# Reading an Interface: A Strand-Built Minibinder on an Smr Domain

The target is an Smr domain-containing protein from Mageeibacillus indolicus, and the binder is a 67-residue minibinder. The structures here are models, and each reported effect comes from a structure prediction model's view of the interface, not from a measurement.

Target sequence: MRIITVNIKQTLPTVSKAMLILQGELSSARRLGVQVIKIVHGYGSTGNGGGIKKATHAFLMAAVKNGRIKGWCAGENFSSGTIDGQKLLRIYPELKKDSDYGRQNDGVSIVVLR

Starting binder sequence, the first template: MEKKIEELSEENKKKYEELVKKYGKKIVEVLIVPVDGENILFIFLDDPDDPFAAVIVTLPGDKEEND

Computed backbone of the complex, before any changes:
């Protein structure tokens, strides 16, 4: 399975800059045939803290609504015990082996690309 | 987590309308997310070469409610 991890908060960007990074990384991953992308956005109030997480989730919700991704799951819900986690596992059961599976990592989001 | 266009200040509505006019029928969806006293505007575009094409702009916070 082709999976990558991208950290959009690494350079301590503004929220809008982090969203530009996210957009570029999603576009690149799609072109390269990446199946799953893990987005590291954080959750705390360090610099632009929870704002990057909030904006990332809004972006991903719009993307699934518009059919641009197959699905996504907040890291805190990435397990077999949630609707969003189950949806991802139905597409790629191998995600049960992922290091973030079942760990409630609220600093990441799991995205399944088309 | 999102804000409606009607909730923007008049100054921000004007900026929003200029961007909407600029991109026109390419626009698939518009999303406004209030973050840390600012508004992040996402304008998702219909681009056959990039399914994630979007214009992302920071609008200032809506200040008129504090007068």
């Amino acid at each position: 399975m082709r999976i990558i991890t991208v950290n959009i908060k690494q350079t301590l960007p503004t929220v809008s800059k982090a969203m530009l990074i996210l957009q570029g990384e999603l576009s690149s991953a799609r072109r390269l045939g990446v199946q799953v992308i893990k987005i590291v956005h954080g959750y705390g109030s360090t610099g632009n803290g929870g704002g990057i997480k909030k904006a990332t989730h809004a972006f991903l919700m719009a993307a699934v609504k518009n059919g641009r991704i197959k699905g996504w799951c907040a890291g805190e819900n990435f397990s077999s015990g949630t609707i969003d986690g189950q949806k991802l596992l139905r597409i790629y059961p191998e995600l049960k082996k992922d290091s973030d599976y079942g760990r409630q990592n609220d600093g990441v989001s799991i995205v399944v690309l088309r | 987590m999102e804000k409606k266009i009607e909730e923007l200040s008049e100054e921000n509505k004007k900026k929003y309308e200029e961007l909407v006019k600029k991109y026109g029928k390419k626009i698939v969806e518009v999303l406004i997310v209030p973050v840390d006293g600012e508004n992040i505007l996402f304008i998702f575009l219909d681009d056959p070469d990039d399914p994630f094409a979007a214009v992302i702009v920071t609008l200032p916070g809506d200040k008129e409610e504090n007068d």

The site is mostly helical. One part of it runs from the target's V15 to R30, another from K54 to N66, with R68, I69 and L113 in loops nearby. The binder lays three strands and their loops across it. Its F42, F44 and I56 sit on the target's M19, L20, F59 and A62, while its F52 reaches L26, R30 and I69. Polar contacts join in: the binder's E29 with K65 and N66, D50 with S27, and T58 with S16. Each trial below swaps residues in the template, the best design so far.

## Trial 1: M1->W, V28->S, F44->Y

Problem: In the template, M1 in the N-terminal loop packs against the target's H57, A58 and M61. V28 on strand 1 only grazes R68, and F44 on strand 2 covers F59 and A62. Is the variant with all three swaps predicted to be a stronger binder than the template?

Solution: No, weaker by prediction, so the template stays. W1 keeps M1's contacts and S28 gains a hydrogen bond to R68, but Y44 trades A62 for R68, and E29 loses its salt bridge with K65. A likely factor is that lost charge pairing, though the three swaps can't be separated.

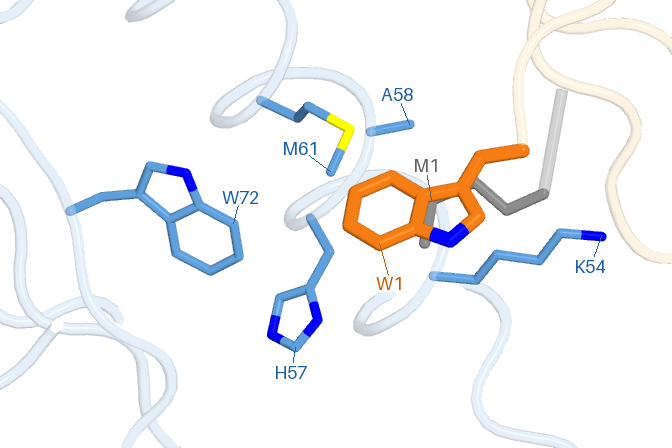
Close-up of M1->W, with the old side chain in gray, the new one in orange and the target's K54, H57, A58, M61 and W72 in blue. Only one of the repeated predictions is pictured each time, with dashes for its possible hydrogen bonds; the text follows the consensus of the predictions, so the two can differ.

## Trial 2: D50->L, A54->L

Problem: D50, in a loop, hydrogen-bonds to the target's S27. A54, on strand 3, makes a backbone hydrogen bond to Q23. Is predicted binding preserved, improved or reduced after both swaps?

Solution: Reduced, according to the model, and the template is unchanged. L50 finds no lasting contact on the target, while L54 keeps the backbone bond and adds packing on Q23 and F59. Leucine's side chain can't hydrogen-bond to S27, which may outweigh the extra packing.

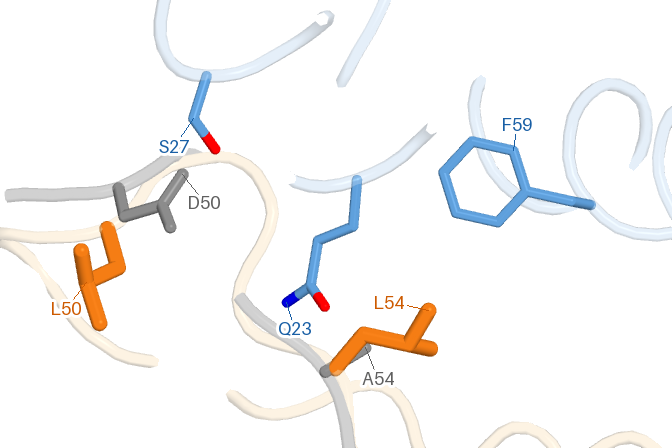
Close-up of A54->L and D50->L beside the target's Q23, S27 and F59.

## Trial 3: P34->W, I40->T, F44->E

Problem: P34 on strand 1 makes a backbone hydrogen bond to the target's K54. I40 on strand 2 packs against V15, and F44 covers F59 and A62. Is this triple variant predicted to be a stronger binder?

Solution: No, it is predicted to be a much weaker one, and the template stays. W34 loses K54, T40 hardly reaches V15, and E44 leaves F59 and A62 for a salt bridge with R68. The new charge pair probably doesn't repay the lost hydrophobic cover, but the blame is shared among three swaps.

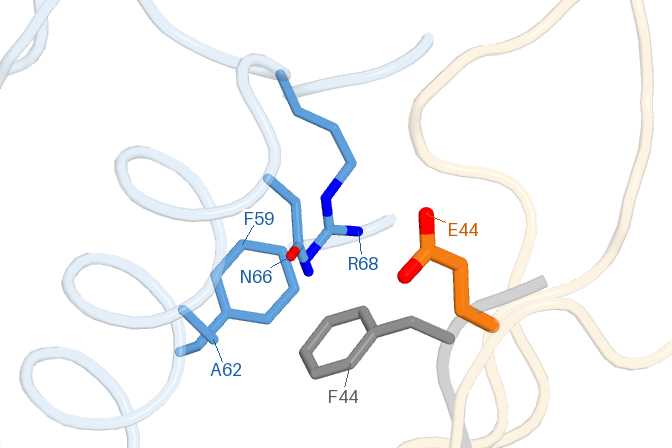
Close-up of F44->E with the target's F59, A62, N66 and R68.

## Trial 4: I56->G

Problem: I56 on strand 3 packs against M19 and L20 on the target's helix. Would the variant with glycine here be preferred over the template for engaging the target, by prediction?

Solution: No, the template is predicted to bind far better, and it remains. G56 makes no steady contact with the target. Glycine has no side chain to fill the space over M19 and L20, which likely explains the large drop, since this swap was made alone.

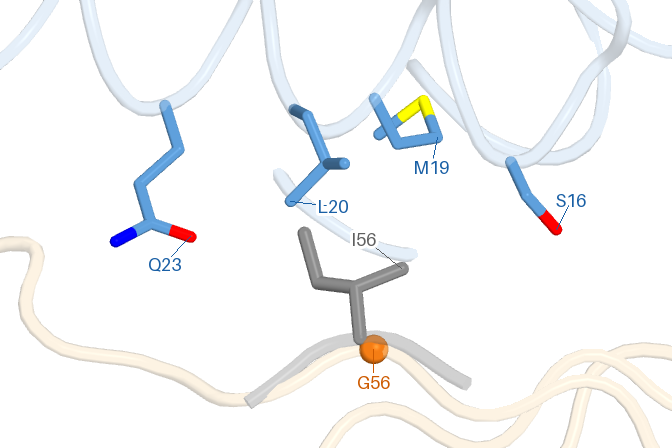
Close-up of I56->G near the target's S16, M19, L20 and Q23.

## Trial 5: E29->Q, I40->T, A54->I

Problem: E29 on strand 1 forms a salt bridge with the target's K65 and a hydrogen bond to N66. I40 packs on V15, and A54 holds Q23 through its backbone. Is the triple variant predicted to bind more strongly than the template?

Solution: No, much more weakly in the prediction; the template stands. Q29 keeps N66 but not the salt bridge, T40 only brushes S16, and I54 packs on Q23 and F59 without the backbone bond. Glutamine is neutral, so it can't pair with K65's charge. That is one plausible cost among several.

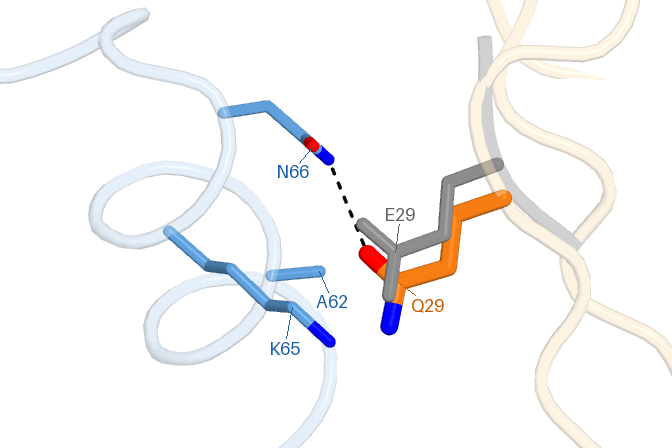
Close-up of E29->Q with the target's A62, K65 and N66.

## Trial 6: A54->P, T58->V

Problem: A54 makes its backbone hydrogen bond to the target's Q23, and T58, also on strand 3, hydrogen-bonds to S16. Is predicted binding preserved, improved or reduced after this pair of swaps?

Solution: Reduced, the model suggests, so the template carries on. P54 keeps the Q23 bond and also packs on F59. V58 still packs on S16, but its side chain has no polar group to hydrogen-bond with, a probable part of the loss. Bonds from D50 to S27 and from F52 to Q23 vanish too.

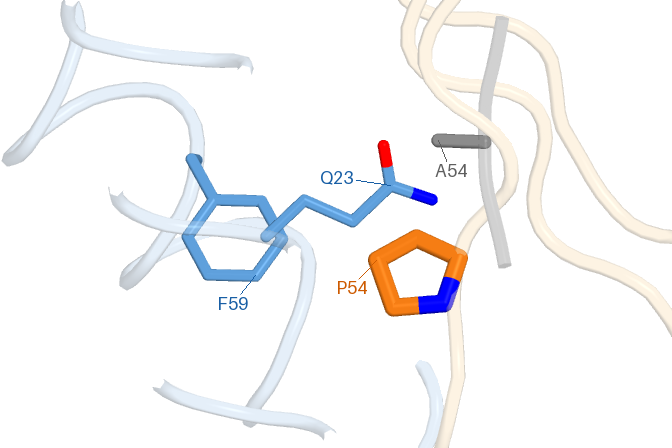
Close-up of A54->P beside the target's Q23 and F59.

## Trial 7: E2->F, E29->D, A54->V

Problem: E2, in the N-terminal loop, has no steady contact with the target. E29 pairs with K65 and N66, and A54 holds Q23 through its backbone. Is the variant with these swaps predicted to be a stronger binder?

Solution: Yes, stronger by prediction, and all three swaps enter the template. F2 now packs on A58 and M61, D29 keeps both the salt bridge and the hydrogen bond, and V54 packs on Q23 in place of the backbone bond. The added hydrophobic surface at F2 may help, but no single swap can claim the gain.

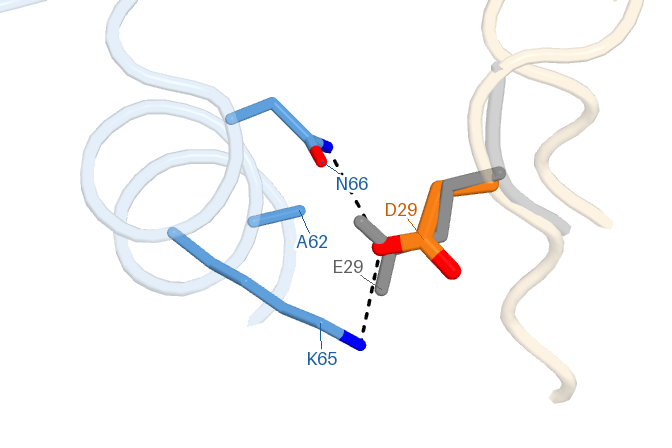
Close-up of E29->D with the target's A62, K65 and N66.

## Trial 8: D29->S, D36->E, F44->K

Problem: D29 now holds the target's K65 and N66. D36, in a loop, lightly touches V15 and G51, and F44 covers F59 and A62. Would this variant be preferred over the template, by prediction?

Solution: No, the template is predicted to bind better and is kept. E36 gains packing on G51 and a hydrogen bond to its backbone. S29, however, touches nothing steadily, and K44 moves to R68. Serine lacks the charge to pair with K65, and lysine sets one positive charge near another; either could contribute.

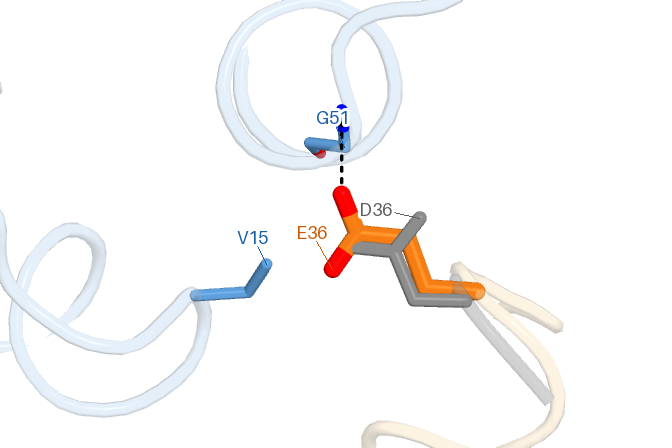
Close-up of D36->E beside the target's V15 and G51.

## Trial 9: D29->W, V54->I, I56->V

Problem: D29 makes its salt bridge with K65 and hydrogen bond to N66. V54 packs on Q23, and I56 packs on S16, M19 and L20. Is the variant with all three swaps predicted to be stronger than the template?

Solution: No, far weaker in the model, and the template stays. W29 packs on N66 but drops both polar contacts. I54 adds F59, and V56 keeps the same three neighbors. The clearest change is the missing charge pair with K65, a likely but unproven cause.

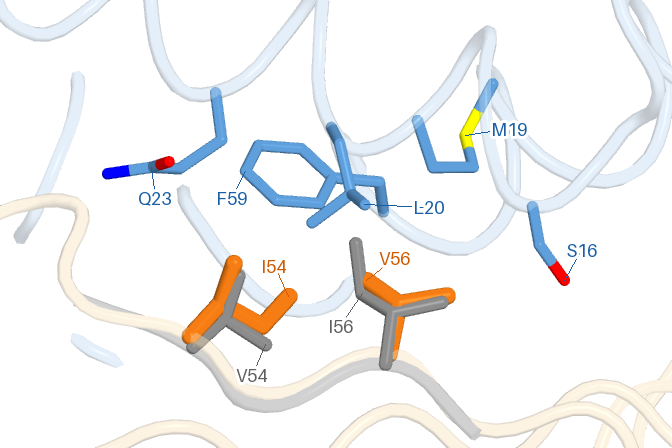
Close-up of I56->V and V54->I with the target's S16, M19, L20, Q23 and F59.

## Trial 10: P34->I, T58->R

Problem: P34 makes the backbone hydrogen bond to the target's K54, and T58 hydrogen-bonds to S16. Is predicted binding preserved, improved or reduced when both are swapped?

Solution: Sharply reduced, by prediction; the template is unchanged. I34 has no steady contact, and R58 merely grazes S16. Arginine is much larger than threonine and may fit poorly beside this small serine, though the pair of swaps doesn't show which one costs more.

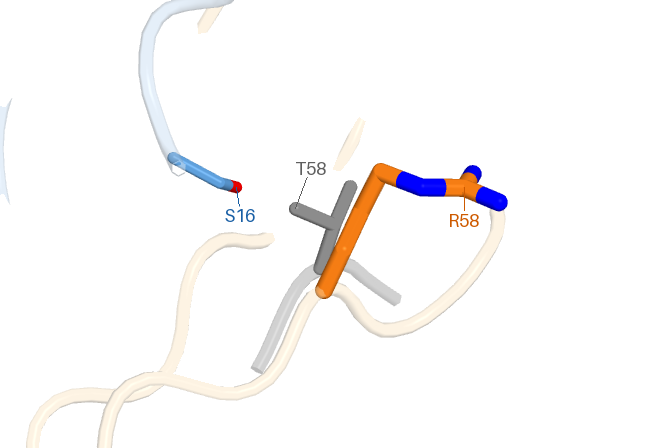
Close-up of T58->R near the target's S16.

## Trial 11: A53->D

Problem: A53, in the loop just before strand 3, only skims the target's Q23. Is the variant with aspartate here predicted to be a stronger binder?

Solution: Yes, it is predicted to be stronger, and D53 joins the template. D53 touches Q23 and R68 only lightly, while nearby F44 gains packing on A63 and R68. A negative charge near R68 may be favorable, but contacts this slight don't fully explain the gain.

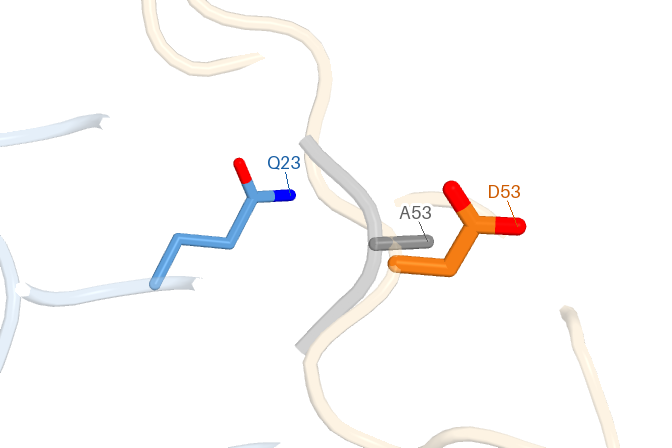
Close-up of A53->D beside the target's Q23.

## Trial 12: I40->E

Problem: I40 on strand 2 packs against the target's V15. Would the glutamate variant be preferred over the template for engaging the target, by prediction?

Solution: No; neither is predicted to bind better, and the template keeps I40. E40 packs on V15 and S16, and T58 hydrogen-bonds to S16, while F52 loses F59. The carbon chain of glutamate can still lie against V15, which may be why the swap is tolerated.

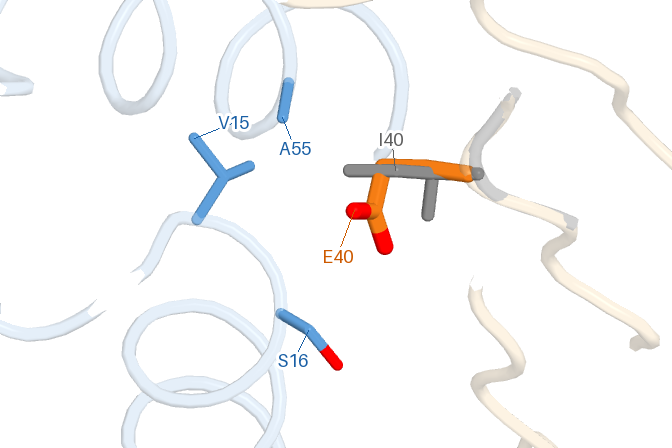
Close-up of I40->E with the target's V15, S16 and A55.

## Trial 13: L31->Q, F44->W

Problem: L31 on strand 1 packs on the target's A62. F44 packs on F59, A62, A63 and R68. Is the double variant predicted to be a stronger binder than the template?

Solution: Yes, stronger in the prediction, and both swaps are carried forward. Q31 still packs on A62, and W44 covers the same four residues as F44 did. Tryptophan's larger aromatic surface may cover them more fully, but the two swaps came together, so the credit stays shared.

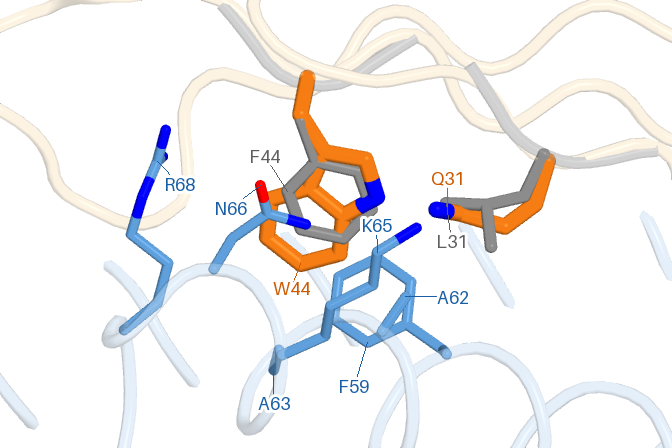
Close-up of F44->W and L31->Q with the target's F59, A62, A63, K65, N66 and R68.

## Trial 14: P34->I

Problem: P34 makes its backbone hydrogen bond to the target's K54, and this time it is swapped alone. Is predicted binding preserved, improved or reduced?

Solution: Reduced, the model indicates, and P34 stays in the template. I34 makes no steady contact with the target. The loss of the K54 hydrogen bond is the only contact change, so it is the likeliest reason.

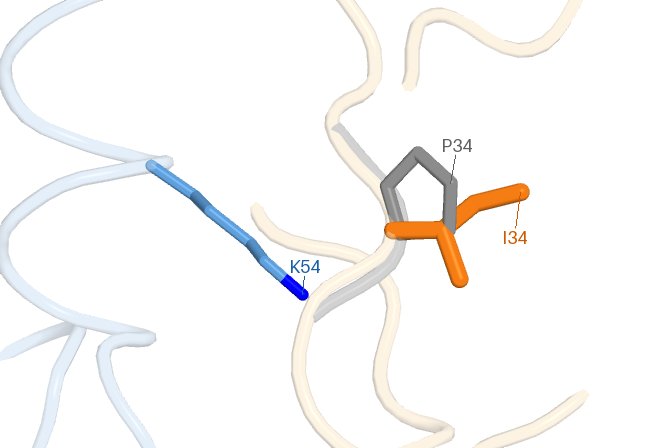
Close-up of P34->I beside the target's K54.

## Trial 15: M1->R, F2->L, V54->N

Problem: M1 packs on the target's H57, A58 and M61, and F2 packs on A58. V54 bonds to Q23 through its backbone and packs on F59. Is this triple variant predicted to be a stronger binder?

Solution: No, it is predicted to be weaker, and the template holds. R1 only grazes K54, L2 hardly meets A58, and N54 keeps V54's contacts while adding packing on Q23. The N-terminal loop loses most of its hydrophobic cover, and R1 brings a positive charge near K54; both may count.

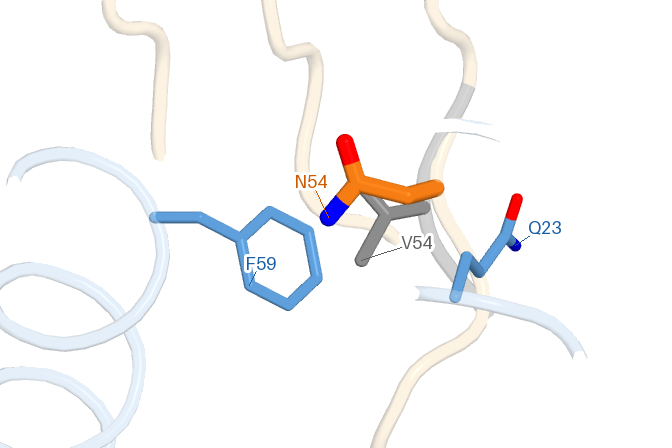
Close-up of V54->N with the target's Q23 and F59.

## Trial 16: F52->D

Problem: F52, in the loop before strand 3, bonds to the target's Q23 through its backbone and packs on L26, S27, R30, R68, I69 and L113. Would the aspartate variant be preferred over the template, by prediction?

Solution: No, the template is predicted to bind better and stays. D52 gains a salt bridge with R30 and a hydrogen bond to S27, but gives up L26, I69, L113 and the Q23 bond. A small charged side chain can't replace phenylalanine's hydrophobic surface, which probably outweighs the new pairing.

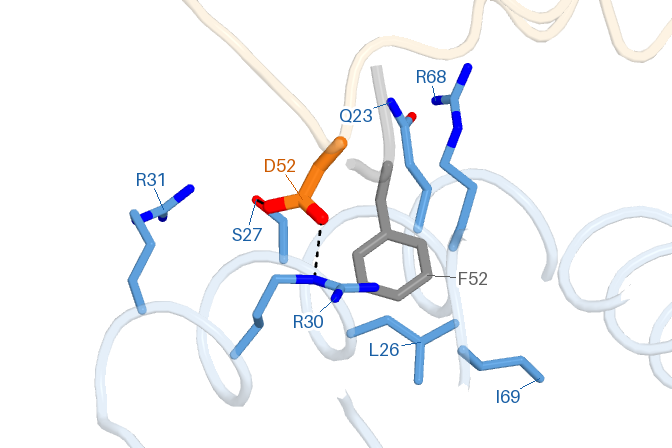
Close-up of F52->D with the target's Q23, L26, S27, R30, R31, R68 and I69.

## Trial 17: F42->W

Problem: F42 on strand 2 packs on the target's M19, A58 and F59. Is the tryptophan variant predicted to be a stronger binder than the template?

Solution: No, far weaker by prediction, so F42 remains. W42 touches the same three residues, yet V33 loses A58 and P34 loses its bond to K54. The bulkier ring may push neighboring parts of the binder away from the target.

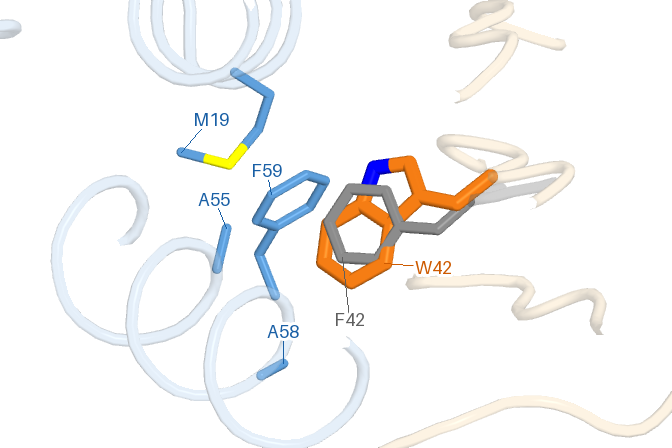
Close-up of F42->W with the target's M19, A55, A58 and F59.

## Trial 18: L45->F, V54->R

Problem: L45, at the end of strand 2, makes a backbone hydrogen bond to the target's R68. V54 bonds to Q23 through its backbone and packs on F59. Is predicted binding preserved, improved or reduced after both swaps?

Solution: Strongly reduced, in the model's view, and the template is unchanged. F45 keeps its backbone bond, whereas R54 barely meets Q23 and loses F59. A long, charged side chain suits the hydrophobic face of F59 poorly, a likely reason, although F45 can't be cleared.

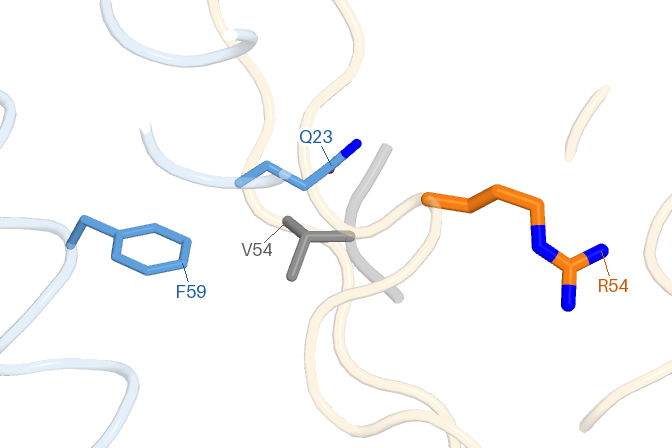
Close-up of V54->R beside the target's Q23 and F59.

## Trial 19: F42->L, F52->V

Problem: F42 packs on the target's M19, A58 and F59. F52 bonds to Q23 through its backbone and packs on L26, S27, R30, R68, I69 and L113. Is the double variant predicted to be a stronger binder?

Solution: No, a weaker one by prediction, and the template stands. L42 keeps only F59. V52 holds the Q23 bond and L26 and gains F59, but loses the rest. Both new side chains are smaller and not aromatic, so they probably cover less of the target.

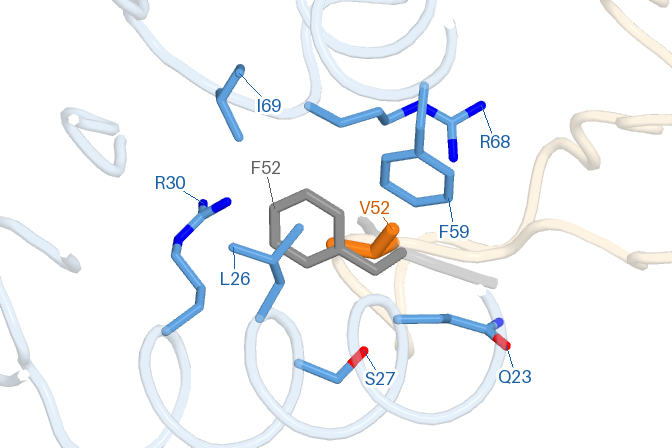
Close-up of F52->V with the target's Q23, L26, S27, R30, F59, R68 and I69.

## The final design

The best design overall is the template left by trial 13. It carries E2->F, E29->D, L31->Q, A53->D, A54->V and F44->W, and is predicted to bind far better than the start.

Final binder sequence: MFKKIEELSEENKKKYEELVKKYGKKIVDVQIVPVDGENILFIWLDDPDDPFDVVIVTLPGDKEEND

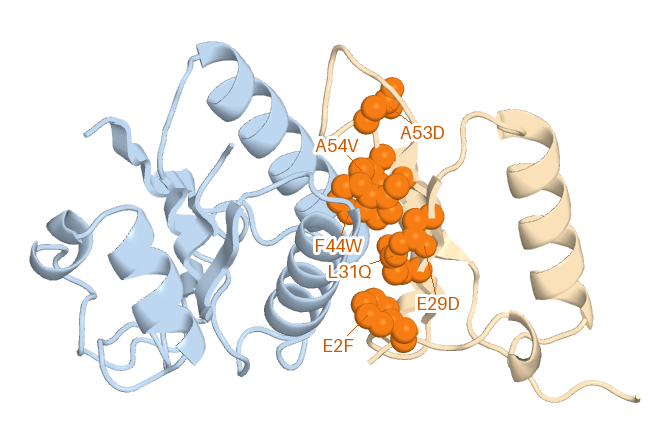
The whole final complex, with the target in pale blue, the binder in pale orange and the side chains that differ from the start as orange spheres.

## What this target wants from a binder

The predictions favor a hydrophobic center with polar contacts around it. At position 56, isoleucine suits the target's M19 and L20; glycine alone costs a great deal, and valine appeared only in a much weaker trio. Position 42 favors phenylalanine: tryptophan alone is far worse, and leucine fell in a pair. Position 52 also favors phenylalanine, whose reach over L26, R30 and I69 isn't repaid by aspartate's salt bridge.

Position 44 appears to favor a large aromatic without a polar group. Tryptophan rose there with a partner swap, while tyrosine, glutamate and lysine all sat in weaker combinations. Position 29 seems to want an acid facing K65, since glutamine, serine and tryptophan each came with a loss, though never alone. Position 34 favors proline and its backbone bond to K54, and isoleucine by itself lowers the prediction.

Elsewhere the advice is softer. Valine is the best-supported choice at 54, but every swap there had company. Threonine at 58, aspartate at 50 and the hydrophobic pair M1 and F2 look worth keeping, on similarly mixed evidence. Aspartate at 53 helped alone, for reasons the contacts only hint at. Position 40 accepts isoleucine or glutamate about equally. What to avoid, as the predictions have it, is trading hydrophobic cover for a new charge pair, or assuming that a bigger ring is always better: it may have helped at 44, but it hurt at 42.